The target is a type II toxin-antitoxin system HicB family antitoxin from Pantoea.

Target sequence: MLYYGVVEIDHDKTASGYFPGITGCIFAGNDMREALQDAESALNAHFELMAEKGLSIPEANDIPDIDSGDYGESGLKVVMICVDIDITKYLGKSERINITMPHLLIEKIDRAVGQDSRYTSRSHFIAEAARKELSHR

Starting nanobody, numbered sequentially along the chain: QVQLQESGGGLVQAGGSLRLSCAASAASSRLAIMGWYRQAPGKERAAAAAATRRGLTEAADSVKGRFTISRDNAKNTVYLQMNSLKPEDTAVYYCAAAERGSSGYGYWGQGTQVTVSS

Backbone model:
Amino acid sequence: MLYYGVVEIDHDKTASGYFPGITGCIFAGNDMREALQDAESALNAHFELMAEKGLSIPEANDIPDIDSGDYGESGLKVVMICVDIDITKYLGKSERINITMPHLLIEKIDRAVGQDSRYTSRSHFIAEAARKELSHR
Amino acid sequence: QVQLQESGGGLVQAGGSLRLSCAASAASSRLAIMGWYRQAPGKERAAAAAATRRGLTEAADSVKGRFTISRDNAKNTVYLQMNSLKPEDTAVYYCAAAERGSSGYGYWGQGTQVTVSS
């Protein structure tokens, strides 16, 4: 999965970076090459910790708008990076379960899946709805 | 060694607002990222918001739209404006900073208590 990062580069080449939407995941290097190596390691370490805590891995973020900011510190370069991470090792295995639901509710779910490309299946719809309900608690 | 001093915590009713401040003992040019973490009772410390030297900001999804981080590089200070507070925002709030060229938050404040009553 692709994740976009932002790197701020000083005059002496020192690089400091973060991933928008993955708050708390930061990386750095003495130059951009070291920072790129650290970015992948930092993201993997962050996701390992999230998985250990039973937290959902963040969805891939959109391209950051680095041009909209008022940059108060002159001389810093801002560069966007992209990191491709194999997140499958941080996802739990899917399990087949059997459930009973009212027929009309099942029909409404199937209609929504057929009309909305965000949902790939009945199971996907139900899992997404459950995730949303749990996040409201 | 950099020292971070939080202020502005306290007791507030749900729906109210608070503004946290964190003053750093080092120049902002040394602190690539400053941010706020929070730890609710019985929970692990979690990132709430971060701001870079260039003024790029971010907030965690749980507080996005309600909390706004800002950073005053001339005063070496970061602020967290907290609006529409909810009881679930009750936590100890920690200021954190990462030195430029560092891959981690190496500096932490003592924390300030925020309590939101219903």
């Amino acid at each position: 999965m692709l994740y976009y990062g932002v790197v701020e580069i000083d005059h002496d080449k020192t690089a400091s970076g973060y991933f928008p939407g993955i708050t708390g995941c930061i990386f750095a290097g003495n130059d951009m090459r070291e920072a790129l190596q650290d970015a992948e390691s930092a993201l993997n370490a962050h996701f390992e910790l999230m998985a250990e805590k039973g937290l959902s891995i963040p969805e891939a973020n959109d391209i950051p708008d680095i041009d909209s900011g008022d940059y108060g510190e002159s001389g810093l370069k801002v560069v966007m990076i992209c990191v491709d991470i194999d997140i499958t090792k941080y996802l739990g295995k899917s399990e087949r379960i059997n459930i009973t639901m009212p027929h009309l509710l099942i029909e409404k779910i199937d209609r929504a899946v057929g009309q909305d490309s965000r949902y790939t299946s009945r199971s996907h719809f139900i899992a997404e709805a459950a995730r949303k309900e749990l996040s409201h608690r | 060694q950099v020292q971070l001093q939080e202020s502005g915590g306290g007791l507030v009713q749900a729906g109210g607002s608070l503004r946290l401040s964190c003053a750093a003992s080092a120049a902002s040019s040394r602190l690539a990222i400053m941010g706020w973490y929070r730890q609710a009772p019985g929970k692990e410390r979690a990132a709430a918001a971060a701001a870079t030297r260039r003024g790029l900001t971010e907030a965690a999804d749980s507080v996005k739209g309600r909390f706004t981080i800002s950073r005053d590089n001339a005063k070496n200070t970061v602020y967290l404006q907290m609006n529409s507070l909810k009881p679930e925002d009750t936590a100890v709030y920690y200021c954190a900073a990462a030195e430029r060229g560092s891959s981690g938050y190496g500096y932490w404040g003592q924390g300030t208590q925020v309590t939101v009553s219903s």

All structures and binding effects described here are predicted by computation, not measured.

The first round pairs the binder mutations Arg53→Val and Tyr105→Phe, and predicted binding is much weaker. In the parent, Arg53 of CDR2 forms salt bridges with the target's Asp10 and Glu73 and rests against Leu76, while Tyr105 of CDR3 lies on target Ile26. The variant cannot be placed reliably. Losing a positive charge beside acidic residues is a plausible cause, but either mutation could be responsible.

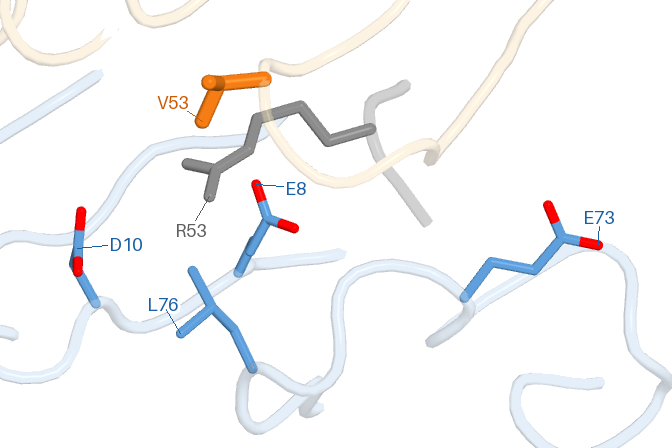
Arg53→Val near target Glu8, Asp10, Glu73 and Leu76, with the old side chain gray, the new one orange and target residues blue. The close-ups each come from a single predicted structure, whose polar contacts are dashed; some don't hold up in repeat predictions, and the text doesn't count them.

Arg100→Lys, in CDR3, is predicted to strengthen binding. Lysine keeps arginine's salt bridges to target Asp10 and Asp12, and trades a hydrogen bond to Thr14 for packing against it. Elsewhere, binder Arg54 loses its hold on target Leu76. The retained charge suits this acidic patch, though the contacts do not explain the gain. The variant becomes the parent.

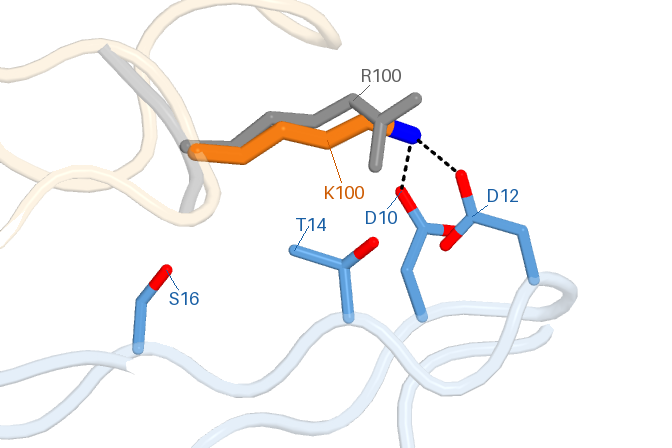
Arg100→Lys with target Asp10, Asp12, Thr14 and Ser16.

With Thr52→Ile and Arg53→Asp together in CDR2, the modelled interaction gets much weaker. The parent's Thr52 hydrogen-bonds to target Glu8 and sits against Tyr18, whereas the variant has no dependable binding geometry. Isoleucine lacks the hydroxyl, and aspartate brings negative charge toward target Asp10 and Glu73, so both may contribute.

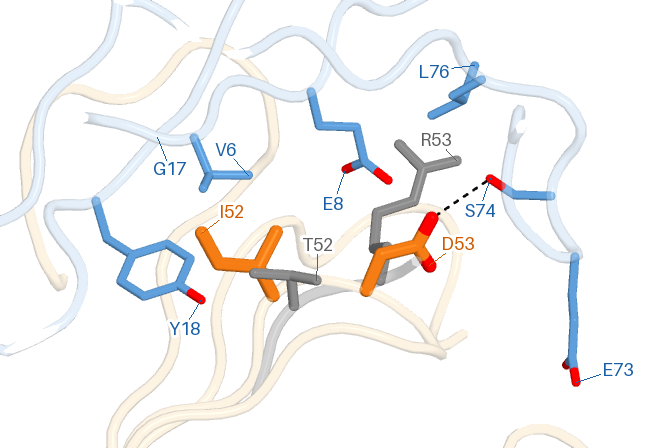
Thr52→Ile and Arg53→Asp with target Glu8, Tyr18, Glu73 and Leu76.

Combining Arg53→Glu with Glu58→Pro is predicted to weaken binding greatly. In the parent's CDR2, Glu58 touches target Tyr18 and Thr23 and hydrogen-bonds to the backbone of Gly21. No convincing complex emerges for the variant. Proline cannot offer that side-chain bond and may distort the binder's backbone, while Glu53 would face acidic neighbours.

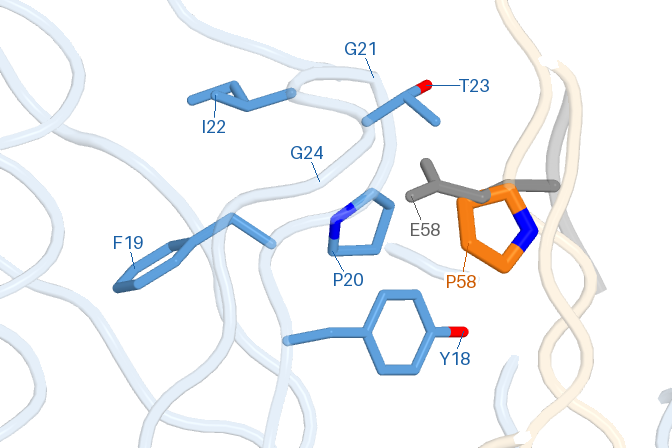
Glu58→Pro, overlaid on the parent's pose, beside the target stretch from Tyr18 to Gly24.

The next round introduces Leu56→Arg in CDR2 and Ser103→Lys in CDR3, and predicted binding is stronger. Arg56 preserves leucine's packing against target Tyr18 and Ile66 and adds a hydrogen bond to the backbone of Asp65. Where Ser103 touched target Phe27, Lys103 forms a salt bridge with Glu34 and leans on Asp38. Binder Arg54 also regains its contacts with target Leu76. Long, positive side chains appear to suit this acidic surface, although neither mutation can be credited alone. Both are carried forward.

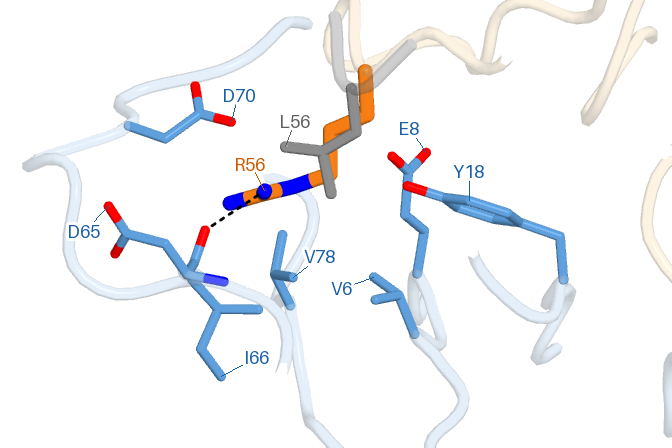
Leu56→Arg among target Tyr18, Asp65, Ile66, Asp70 and Val78.

Predicted binding is far weaker after Arg53→Ile and Tyr105→Val. The parent's Arg53 pairs with target Asp10, touches Leu76 and bonds through its backbone to Glu8, while binder Tyr105 covers target Ile26. The variant's placement is uncertain. Branched hydrocarbons supply neither the charge nor the aromatic ring, and this round cannot separate those losses.

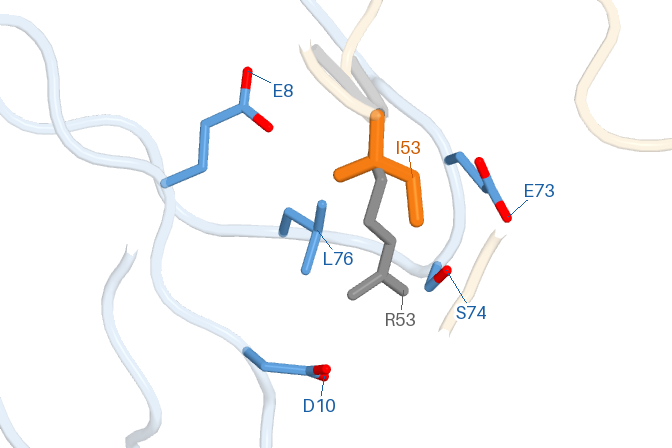
Arg53→Ile, superimposed on the parent's pose, with target Glu8, Asp10, Glu73 and Leu76.

Lys103→Leu alone makes the modelled interaction much weaker. Leucine cannot reproduce lysine's salt bridge to target Glu34, and no trustworthy arrangement of the complex is found. With Glu34 and Asp38 presenting carboxylates from a target helix, the likely inference is that lysine's charged tip matters and hydrocarbon bulk is no substitute.

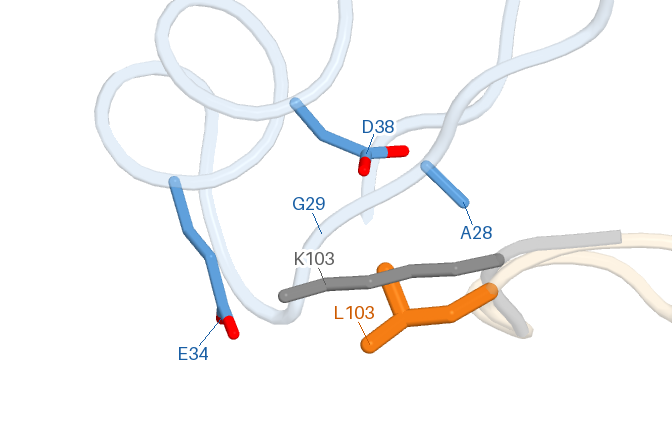
Lys103→Leu with target Ala28, Gly29, Glu34 and Asp38.

Together, the CDR3 mutations Lys100→Thr and Gly101→Tyr are predicted to weaken binding sharply. In the parent, Lys100 bridges to target Asp10 and Asp12, and the backbone of Gly101 hydrogen-bonds to target Ser16. The variant has no well-defined position on the target. Threonine removes the charge, and a large ring in place of glycine may crowd a close backbone approach.

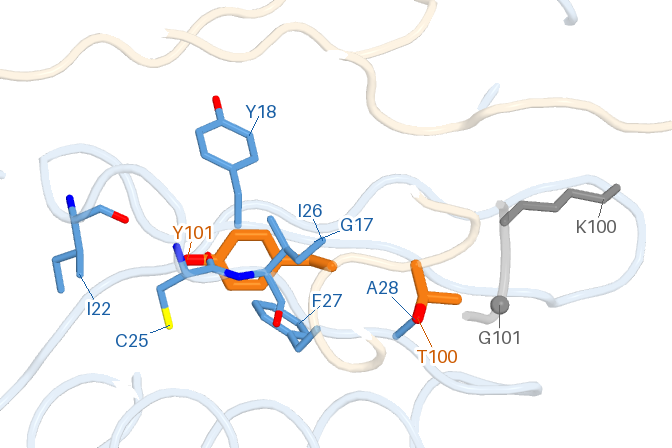
Lys100→Thr and Gly101→Tyr, laid onto the parent's pose, near target Gly17, Tyr18, Ile26 and Phe27.

Glu58→Ser leaves predicted binding much weaker. Glutamate lies against target Tyr18, Pro20 and Thr23 and hydrogen-bonds to Thr23 and the Gly21 backbone. Serine keeps only the bond to Thr23, and binder Arg53 and Arg54 lose their backbone bonds to target Glu8. Serine is probably too short to span this target loop, and the loss seems to loosen CDR2 more widely.

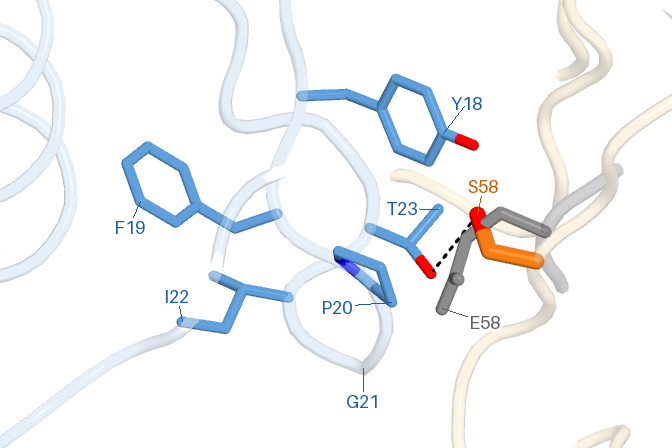
Glu58→Ser beside target Tyr18, Pro20, Gly21 and Thr23.

At the same position, Glu58→Met is predicted to weaken binding. Methionine retains contact with target Tyr18 but makes no hydrogen bond to Gly21 or Thr23, and the backbone bond from binder Arg53 to target Glu8 disappears. Length without a polar end appears insufficient here.

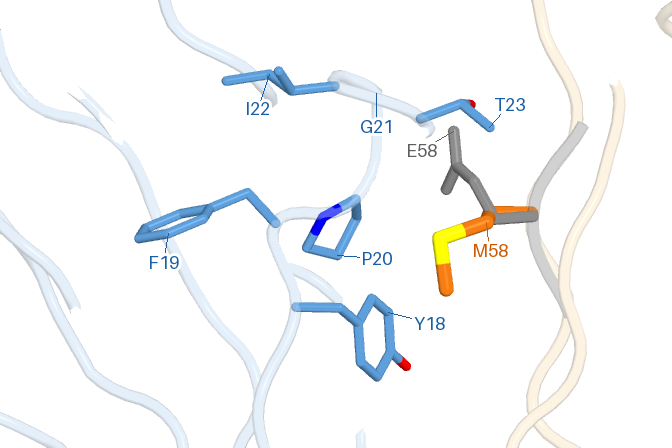
Glu58→Met with the target segment from Tyr18 to Thr23.

When CDR1 takes Ser29→Lys and Ile33→Leu, the modelled interaction gets far weaker. The parent's Ser29 only grazes target Asp10 and Glu73, while Ile33 rests on target Ile26. The variant cannot be positioned with confidence. Leucine's different branching may spoil that fit, or lysine may be poorly accommodated despite the nearby acids.

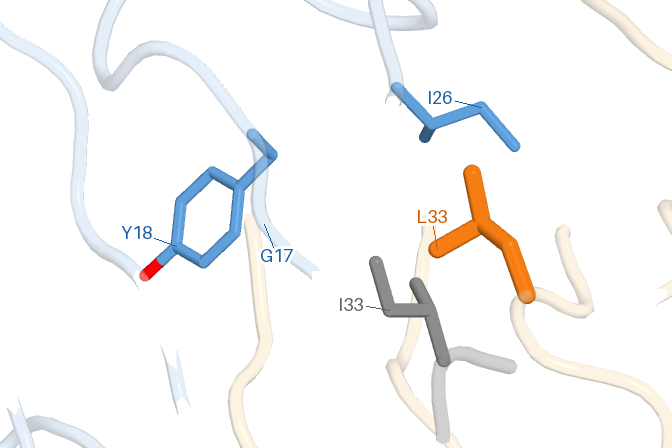
Ile33→Leu with target Gly17, Tyr18 and Ile26.

Tyr105→Phe, now on its own, is predicted to weaken binding substantially. The ring still meets target Ile26, and binder Arg54 and Arg56 even gain hydrogen bonds to target Tyr71. The result suggests that the tyrosine hydroxyl matters, though the contacts do not show why. It also cautions against blaming the first round on Arg53→Val alone.

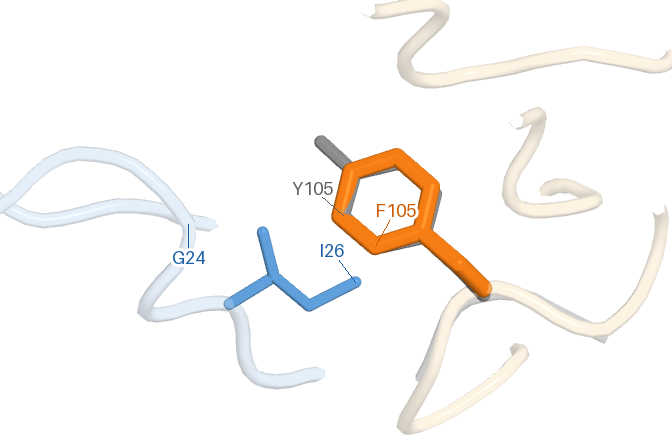
Tyr105→Phe beside target Gly24 and Ile26.

With Glu58→Asp, the modelled interaction gets stronger. Aspartate keeps the hydrogen bonds to target Thr23 and the Gly21 backbone and stays against Tyr18 and Pro20, giving up only the packing on Thr23. Set beside serine and methionine, this suggests that the loop prefers a carboxylate, perhaps best held on a shorter, less flexible side chain. Asp58 joins the parent.

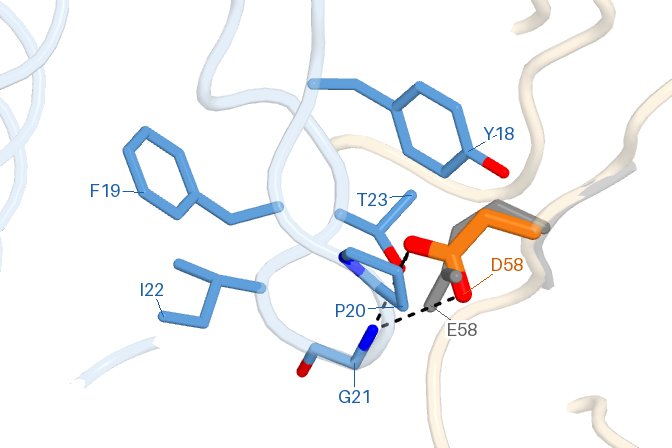
Glu58→Asp with target Tyr18, Pro20, Gly21 and Thr23.

Thr52→Lys gives much weaker predicted binding. Threonine fits against target Glu8 and Tyr18 and hydrogen-bonds to Glu8, whereas the lysine variant yields no reliable complex. Although lysine could in principle pair with that glutamate, the site probably lacks room for it.

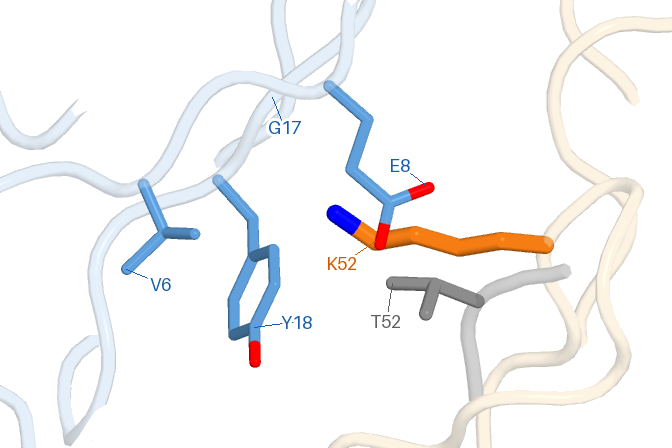
Thr52→Lys among target Val6, Glu8, Gly17 and Tyr18.

Tyr105→Asn is predicted to weaken binding markedly. The ring that lay on target Ile26 is gone, and the binding mode becomes uncertain. Since phenylalanine also fares poorly, neither a bare ring nor a small polar group seems able to replace tyrosine.

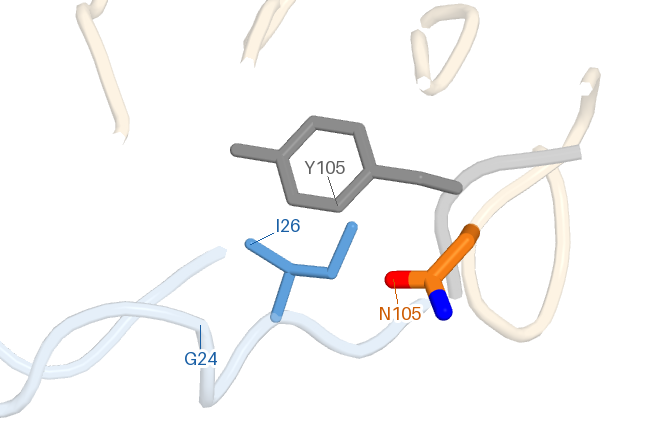
Tyr105→Asn near target Gly24 and Ile26.

The best design carries Leu56→Arg, Glu58→Asp, Arg100→Lys and Ser103→Lys. Its interface is modelled with confidence, and its predicted binding is much stronger than that of the starting nanobody.

Final sequence: QVQLQESGGGLVQAGGSLRLSCAASAASSRLAIMGWYRQAPGKERAAAAAATRRGRTDAADSVKGRFTISRDNAKNTVYLQMNSLKPEDTAVYYCAAAEKGSKGYGYWGQGTQVTVSS

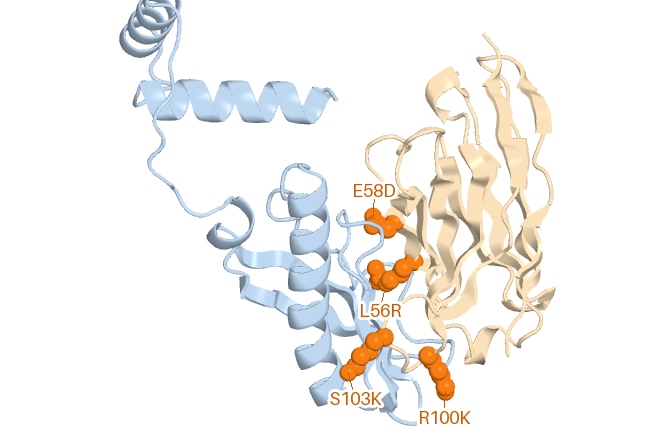
The whole final complex, with the target pale blue, the binder pale orange and the side chains that differ from the start as orange spheres.

Against this target, the predictions favor an interface carried mainly by CDR2 and CDR3, with positive side chains meeting acidic patches: binder Arg53 at target Asp10, Lys100 at Asp10 and Asp12, and Lys103 at Glu34. The binder's Arg54 and Arg56 combine packing with hydrogen bonds to the target backbone, though neither is tested alone. The target loop around Gly21 and Thr23 instead favors a carboxylate at binder position 58, preferably aspartate. Small, polar Thr52 suits target Glu8 and Tyr18, while Ile33 and Tyr105 cover target Ile26.

The predictions argue against leucine at 103, lysine at 52, serine or methionine at 58, and phenylalanine or asparagine at 105. On the less direct evidence of paired mutations, they also discourage removing the positive charge at 53 or 100, enlarging Gly101 and reshaping Ile33.